User: The site on this KOW domain-containing protein from Platyhelminthes mixes lysines and arginines with acidic residues and a few hydrophobic ones. How can an antibody pair with those charges and cover the greasy spots without stranding polar groups away from water?

The target sequence: MSAPLSKELRAKYKVRSMPIRKGDEVQVVRGEKKENTSAKVVKVYRKKFIIQIERGQCRKSNGSYVPIGFHPSNVVIHKLKLDRDRRSLLDRKAAGKLPPTDKNKYTEEAIGN

The starting antibody Fv: VH: QVQLVQSGAEVKKPGSSVKVSCKASGGTFSTKAFHWVRQAPGQGLEWIGRISPKYGRTNYNQKFKGRATITADKSTSTAYMELSSLRSEDTAVYYCARGDSYLNDGFDYWGQGTLVTVSS VL: QIQLTQSPSSLSASVGDRVTITCSASSSVYYMYWYQQKPGKAPKAWIYYTDNLESGVPSRFSGSGSGTDYTLTISSLQPEDFATYYCQQYSPDSLTFGGGTKVEIK

Here is the predicted structure of the unmutated complex.
């Protein structure tokens, strides 16, 4: 269950998309709830293919609030929540663009550092 | 298990050069980045530069461009930093440090440090 | 070049106190790294990617922040936490450290 990276992040990491996770900051880019600011992902429902984001709510007729689900294809990741495992995934995905003859060439040359 | 072992302390005269070594063991060498950081007595940490050994690419702190030269020998898994035209203010402990990925956003292992004393 | 300003430069606190160290960047950065250094020793990796504890770091430590403002917090100071703490950022043309914060136990 992946979402596209922003233009800036694609240039920095040489990766087009990442599996979305809690703590990523995203912008809704499609649909009625399109927004010009980013919001943090607070929950991921992989079985339902939806995410919930901060302030992504609608008000019910009784005055209470219900979270709105967004499909990952309708958001763009502007900032990744990183740890070492996720950094390794970025490195591997970037390296997959190298010629088949040397998979360990995911260094500065391959990444554009 | 990753270990960075540096060469021993050195005493140098002003105007001379020093070359410090950093031998890496217990981990991957060529696909990591190796950095040099110094610390003058009682002072903070100052980044000198780095090398990515696979391609020999270097980046330097502008302050040290023209005086610092960072190299690597993949066959011995050893990085080197040479600082020329030494002055008394270059007296410091010099550390090598390994980047935690080839994009090297942070340092995961540090060498023990090498004291370089510059005095007449 | 991005400058990092740590505050305070030194502090003295009692065992059990909550300690907060700040690191302010001259322009926005994505992540902050923290290192612990004891006298006569090399620095140790402590916190990476702003809020991830290195292996072996006690859970009383935490990191937070975004943009230009980052913190390292010790929820209940222990005698072994006596050290100097440095923040560090990396951007493509700049790798800089904060000036350090010396933590002393009363």
């Amino acid at each position: 269950m992946s979402a596209p990276l922003s233009k800036e992040l694609r240039a920095k990491y040489k990766v087009r998309s990442m599996p979305i996770r809690k703590g990523d900051e995203v912008q809704v880019v499609r649909g009625e709830k399109k927004e010009n600011t980013s919001a943090k992902v607070v929950k991921v429902y992989r079985k339902k293919f939806i995410i919930q984001i901060e302030r992504g709510q609608c008000r019910k007729s009784n005055g209470s609030y219900v979270p709105i689900g967004f499909h990952p294809s309708n958001v763009v990741i502007h900032k990744l929540k990183l740890d070492r495992d996720r950094r390794s995934l970025l490195d591997r995905k970037a390296a997959g663009k190298l010629p088949p003859t040397d998979k360990n060439k995911y260094t500065e040359e391959a990444i554009g550092n | 298990q990753v270990q960075l072992v540096q060469s021993g302390a050195e005493v140098k005269k002003p105007g001379s050069s020093v070359k410090v070594s950093c031998k890496a063991s217990g981990g991957t060498f060529s696909t990591k980045a190796f950095h040099w950081v110094r610390q003058a007595p009682g002072q903070g940490l100052e980044w000198i530069g780095r090398i990515s050994p696979k391609y020999g690419r270097t980046n330097y702190n502008q302050k040290f461009k023209g005086r610092a030269t960072i190299t690597a020998d993949k066959s011995t898994s050893t990085a080197y930093m040479e600082l020329s035209s030494l002055r008394s203010e270059d007296t410091a402990v010099y550390y090598c440090a390994r980047g935690d990925s080839y994009l090297n956003d942070g340092f995961d292992y540090w060498g023990q440090g090498t004291l370089v004393t510059v005095s007449s | 070049q991005i400058q990092l300003t740590q505050s305070p430069s030194s502090l003295s606190a009692s065992v059990g106190d909550r300690v907060t160290i700040t690191c302010s960047a001259s322009s926005s950065v994505y992540y902050m790294y923290w290192y612990q250094q004891k006298p006569g020793k090399a620095p140790k990796a402590w916190i990476y990617y702003t809020d991830n504890l290195e292996s072996g770091v006690p859970s009383r430590f935490s990191g937070s922040g975004s943009g230009t403002d980052y913190t390292l917090t010790i929820s209940s100071l222990q005698p072994e936490d006596f050290a100097t703490y440095y923040c560090q950022q990396y951007s493509p043309d700049s790798l800089t450290f904060g000036g350090g914060t010396k933590v002393e136990i009363k």

Model: Comparing mutants shows which side chains suit it. Every structure and outcome here is computed, and none is measured in an experiment. H: and L: mark the binder's heavy and light chains, target residues have no prefix, and numbering runs sequentially along each chain.

In the starting model, the light chain lies along the target from Lys79 to Arg84, while the heavy chain reaches Tyr13, Arg87 and the region around Glu108.

User: What does H:K54E do in CDR-H2?

Model: It ranks worse than the start. H:Lys54 has no steady target partner, and the glutamate mutant has no reliable pose, so the contacts don't explain the loss. The charge reversal may be responsible.

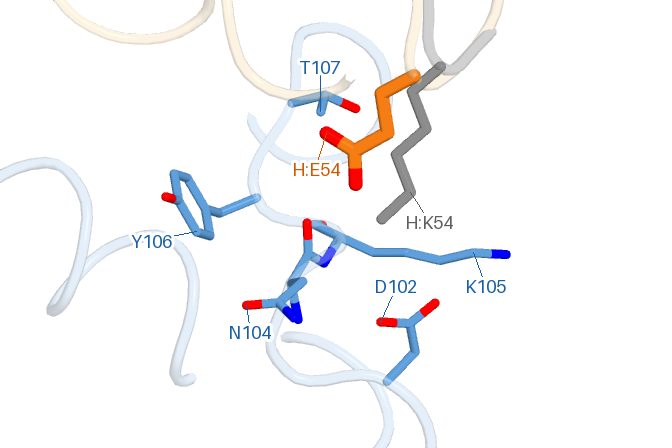
H:K54E, with the old side chain gray, the new one orange, and target residues including Asp102 and Lys105 blue. In every panel, a dashed line is a polar contact in that particular model; the discussion ignores those that don't recur across predictions.

User: And H:R57S + L:N52R?

Model: This mutant ranks far worse, and cannot be placed with confidence. H:Arg57 in CDR-H2 only grazes Glu108, but L:Asn52 in CDR-L2 hydrogen-bonds to the Leu82 backbone and rests against Asp83. A long arginine may not fit there, though either swap could be to blame.

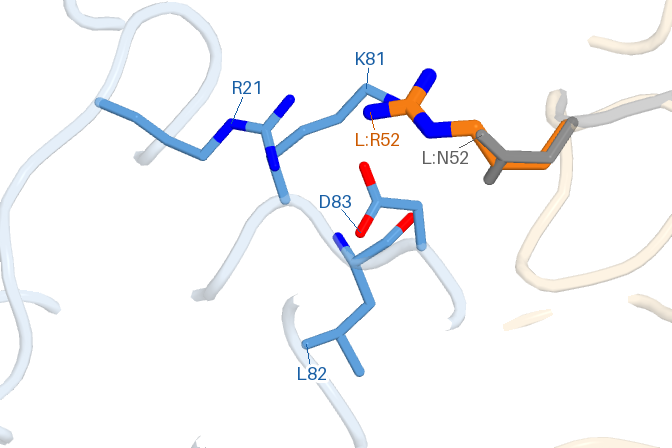
L:N52R beside target Arg21, Lys81, Leu82 and Asp83.

User: What about L:D93N in CDR-L3?

Model: It ranks better and becomes the best design so far. Neither aspartate nor asparagine touches the target steadily. The swap removes a negative charge while keeping the shape, but no direct contact accounts for the gain.

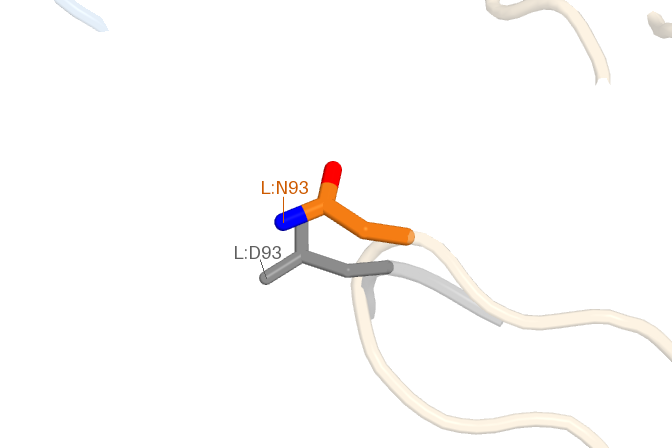
L:D93N, with no target residue near enough to draw.

User: Building on that, how does H:Y102H + L:Y31D fare?

Model: It ranks far worse, with no dependable pose. H:Tyr102 in CDR-H3 merely brushes Asp91, whereas L:Tyr31 in CDR-L1 lies against Lys79 and Leu82 and hydrogen-bonds to the Leu80 backbone. Aspartate lacks the ring's surface and reach, making it the likelier culprit.

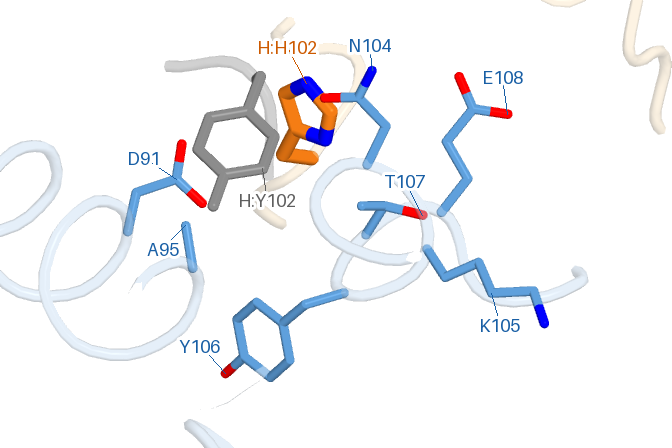
H:Y102H among target residues including Asp91 and Thr107.

User: What happens with H:D105G + L:N52Y?

Model: The pair ranks far worse. Glycine removes the salt bridge from H:Asp105 in CDR-H3 to Arg87, and tyrosine replaces the small amide bonded to the Leu82 backbone. No trustworthy pose emerges, and the two effects cannot be separated.

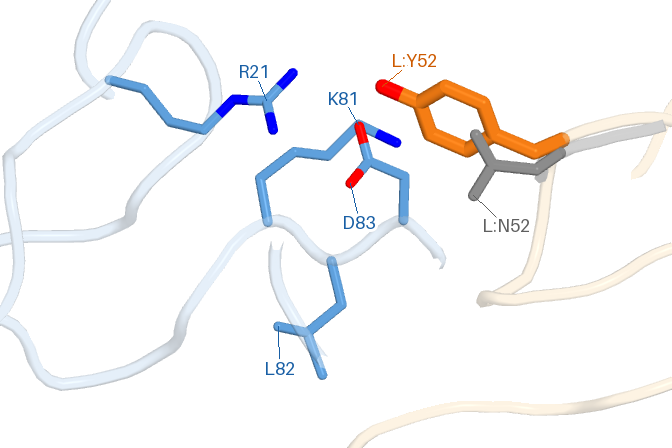
L:N52Y near target Arg21, Lys81, Leu82 and Asp83.

User: How about H:T58I + L:Y31I?

Model: That also ranks far worse, leaving the pose uncertain. H:Thr58 in CDR-H2 has no regular contact to lose, which points toward L:Tyr31. Isoleucine is hydrophobic, but offers neither a flat face for Lys79 and Leu82 nor a hydroxyl for the Leu80 backbone.

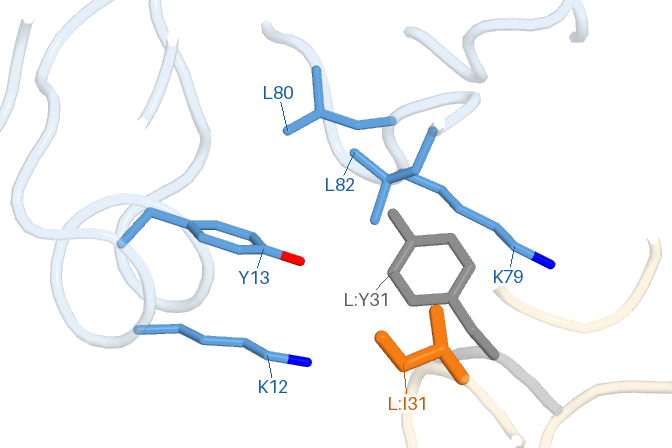
L:Y31I with target residues including Lys79, Leu80 and Leu82.

User: What does L:E54W do on its own?

Model: It ranks far worse. L:Glu54 in CDR-L2 forms a salt bridge with Arg84, and the tryptophan mutant finds no convincing pose. An aromatic ring can stack on arginine, but this spot appears to need the negative charge, or to lack room for the bulk.

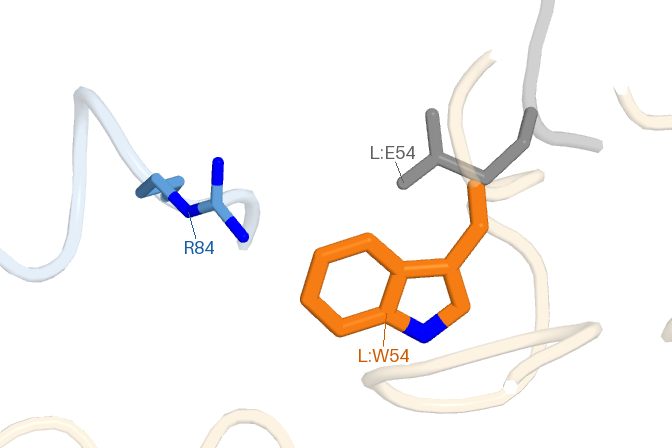
L:E54W next to target Arg84.

User: And H:L103E + L:Y31S?

Model: This one ranks far worse than the best design so far. H:Leu103 in CDR-H3 leans on Arg87, and although glutamate could in principle pair with that arginine, no reliable pose supports it. Serine, meanwhile, is probably too short to replace the tyrosine's packing and backbone hydrogen bond.

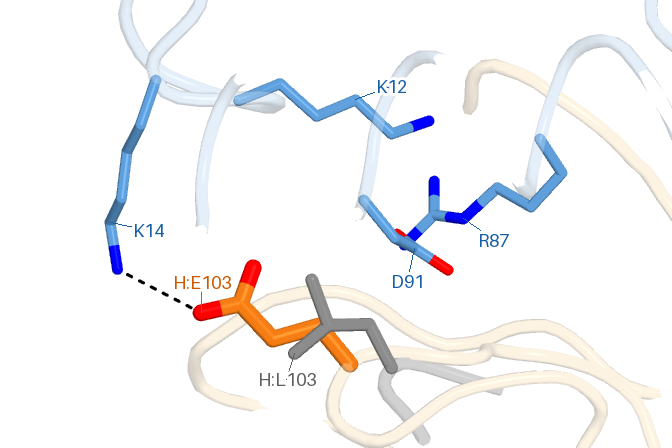
H:L103E amid target Lys12, Lys14, Arg87 and Asp91.

User: What comes of L:N52D?

Model: It ranks far worse, and its placement is uncertain. Aspartate is about the size of asparagine, but its side chain cannot donate a hydrogen bond. It plausibly loses the link to the Leu82 backbone while bringing negative charge close to Asp83.

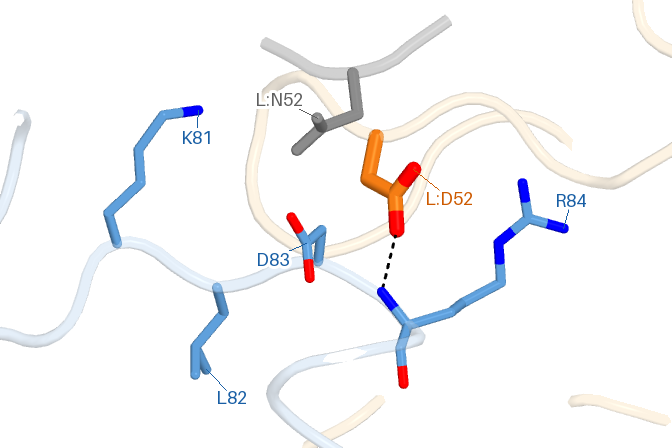
L:N52D alongside target Lys81 through Arg84.

User: How does H:R57K + H:T58N compare?

Model: It ranks about the same and is not kept. H:Arg57 skims Lys105 and Glu108, and lysine still skims Glu108. Neither threonine nor asparagine at H:58 engages the target, so little changes at the interface.

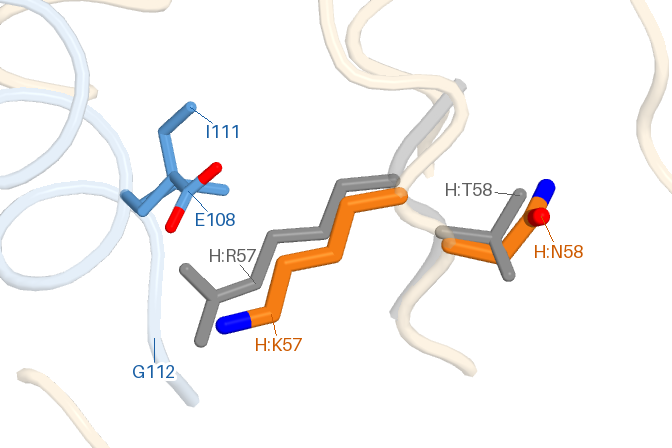
H:R57K + H:T58N near target Glu108, Ile111 and Gly112.

User: What about H:S52I + H:N104D?

Model: This mutant ranks better, and both swaps carry forward. In CDR-H3, H:Asn104 has no steady partner, but aspartate gains a salt bridge with Lys12 and a hydrogen bond to Tyr13. At H:52 in CDR-H2, neither serine nor isoleucine holds a contact at this stage. The carboxylate is the likelier contributor, though the pose also shifts and neither swap is tested alone.

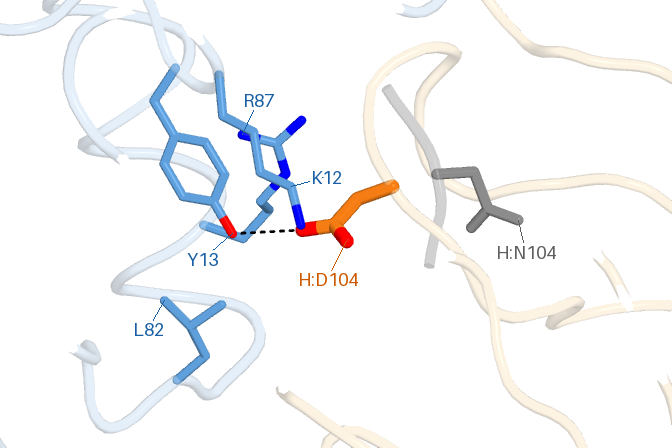
H:N104D with target Lys12, Tyr13, Leu82 and Arg87.

User: From there, what does H:N59Y + L:Y30E give?

Model: The ranking is essentially unchanged, so neither swap stays. H:Asn59 in CDR-H2 bonds to the Glu108 backbone and touches Glu108 and Ile111; tyrosine loses the bond and lies against Glu108 and Gly112. In CDR-L1, glutamate trades the packing of L:Tyr30 against Lys79 for a salt bridge with Lys12, keeping the backbone hydrogen bond to Lys79. Gains and losses may cancel.

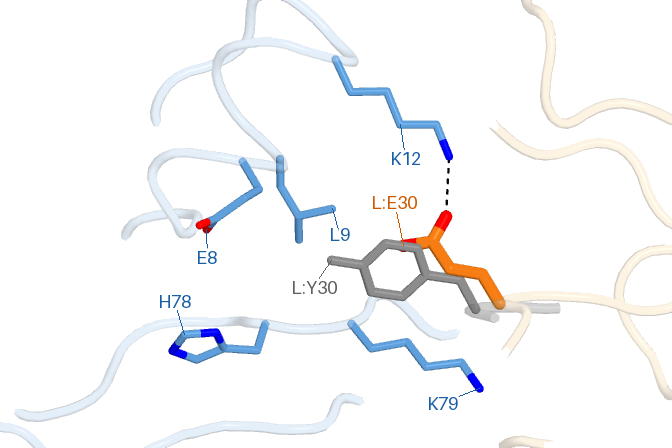
L:Y30E among target residues including Glu8, Lys12 and Lys79.

User: And H:I52H + H:R57H?

Model: It ranks about level and is set aside. H:52 stays out of steady contact. H:Arg57 by now forms a salt bridge with Glu108, which histidine gives up as the pose shifts, suggesting that this bridge is dispensable.

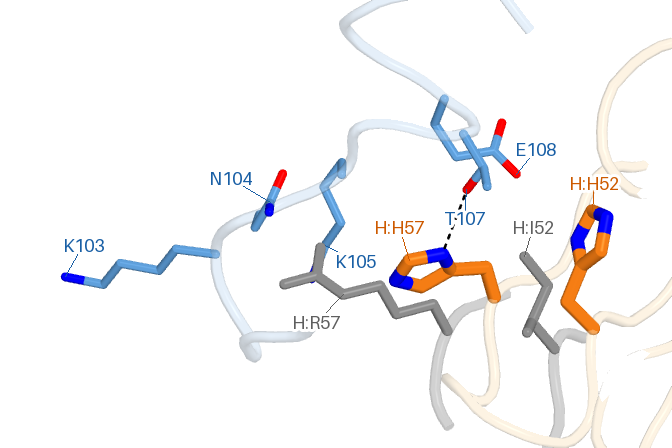
H:I52H + H:R57H near target residues including Lys105 and Glu108.

User: What is the effect of L:N52A?

Model: The design ranks far worse. Asparagine's hydrogen bond to the Leu82 backbone and its packing against Asp83 give way to a faint touch on Leu82, and the pose moves. Alanine adds neither bulk nor charge, so the amide itself seems to matter.

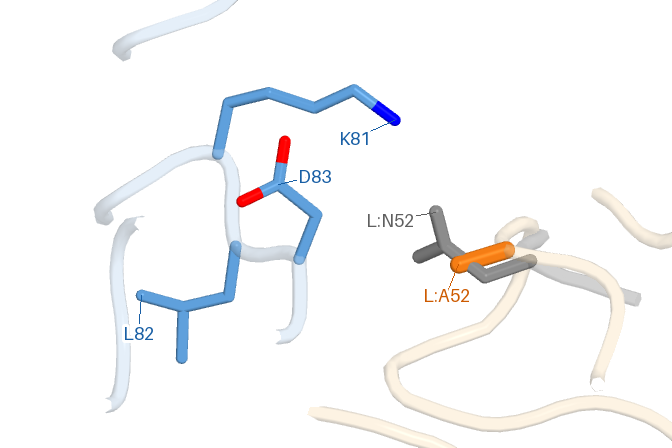
L:N52A beside target Lys81, Leu82 and Asp83.

User: How does H:S101N + L:Y31E do?

Model: It ranks worse. H:Ser101 in CDR-H3 lightly touches Arg87, while asparagine hydrogen-bonds to the target's Asn104. Glutamate at L:31 only grazes Lys79, Leu80 and Leu82, and losing the tyrosine's packing and hydrogen bond probably outweighs the new contact.

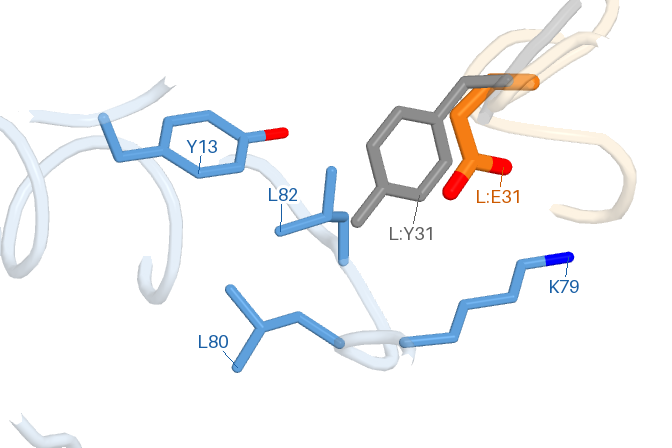
L:Y31E with target Tyr13, Lys79, Leu80 and Leu82.

User: What about H:R57K + H:D100I?

Model: The pair ranks better and is kept. Lysine gives up arginine's salt bridge and just brushes Glu108. In CDR-H3, a glancing contact from H:Asp100 to Arg87 becomes one from isoleucine to Arg84. The benefit may be indirect: the pose shifts, H:Ser101 settles against Arg87, and H:Leu103 and H:Asp104 close onto Tyr13. H:R57K appears earlier in a neutral pair, which hints at the isoleucine without proving it.

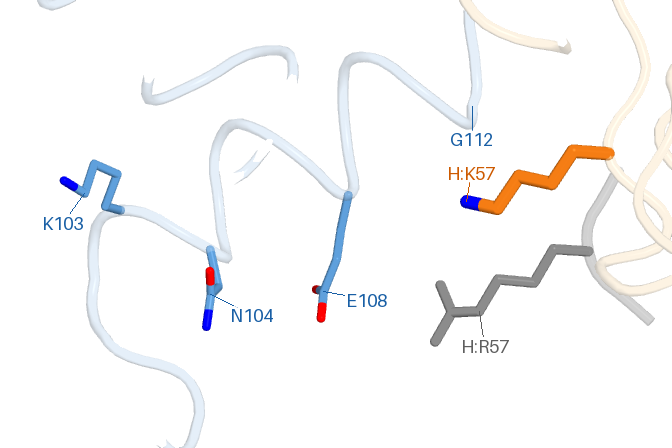
H:R57K near target Lys103, Asn104, Glu108 and Gly112.

User: Which design is best overall?

Model: The one carrying H:S52I + H:R57K + H:D100I + H:N104D + L:D93N. It ranks far better than the start, and its interface is predicted with confidence.

Its sequence: VH: QVQLVQSGAEVKKPGSSVKVSCKASGGTFSTKAFHWVRQAPGQGLEWIGRIIPKYGKTNYNQKFKGRATITADKSTSTAYMELSSLRSEDTAVYYCARGISYLDDGFDYWGQGTLVTVSS VL: QIQLTQSPSSLSASVGDRVTITCSASSSVYYMYWYQQKPGKAPKAWIYYTDNLESGVPSRFSGSGSGTDYTLTISSLQPEDFATYYCQQYSPNSLTFGGGTKVEIK

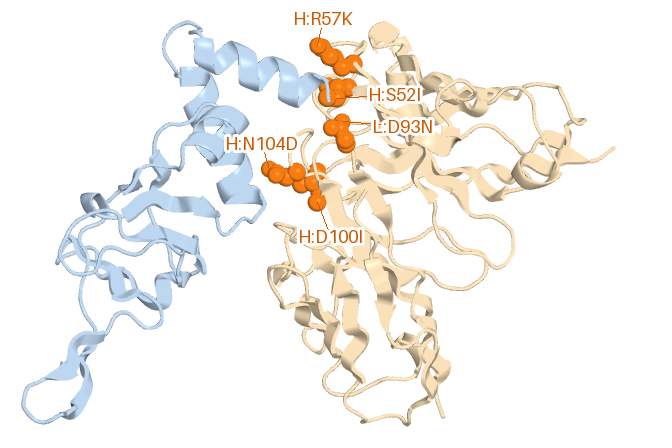
The final complex, with the target pale blue, the binder pale orange, and side chains that differ from the start as orange spheres.

User: So what does this target want from a binder?

Model: The predictions favor a light chain that grips both backbone and side chains from Lys79 to Arg84. Single swaps support a small neutral amide at L:52 for the Leu82 backbone and an acid at L:54 for Arg84. Tyrosine is favored at L:31 for its ring and hydroxyl, though that evidence comes from paired swaps. Around them, L:Asp51 pairs with Lys81, and L:Tyr48 and L:Tyr49 cover Leu82 to Arg84.

In CDR-H3, the models favor aspartate at H:104, which ends up bridging Lys12 and Arg87 and bonding to Tyr13, with H:Leu103 against Tyr13 and H:Ser101 against Arg87. H:Arg50, H:Tyr55 and H:Tyr102 hold the region around Ile111, while H:52 and H:57 accept some variety.

The predictions argue against reversing the charge of H:Lys54, putting a bulky ring in place of L:Glu54, or giving up the backbone hydrogen bonds of L:Tyr31 and L:Asn52. Even on this lysine-rich surface, an added acid appears to help only where it finds a partner without displacing a good contact.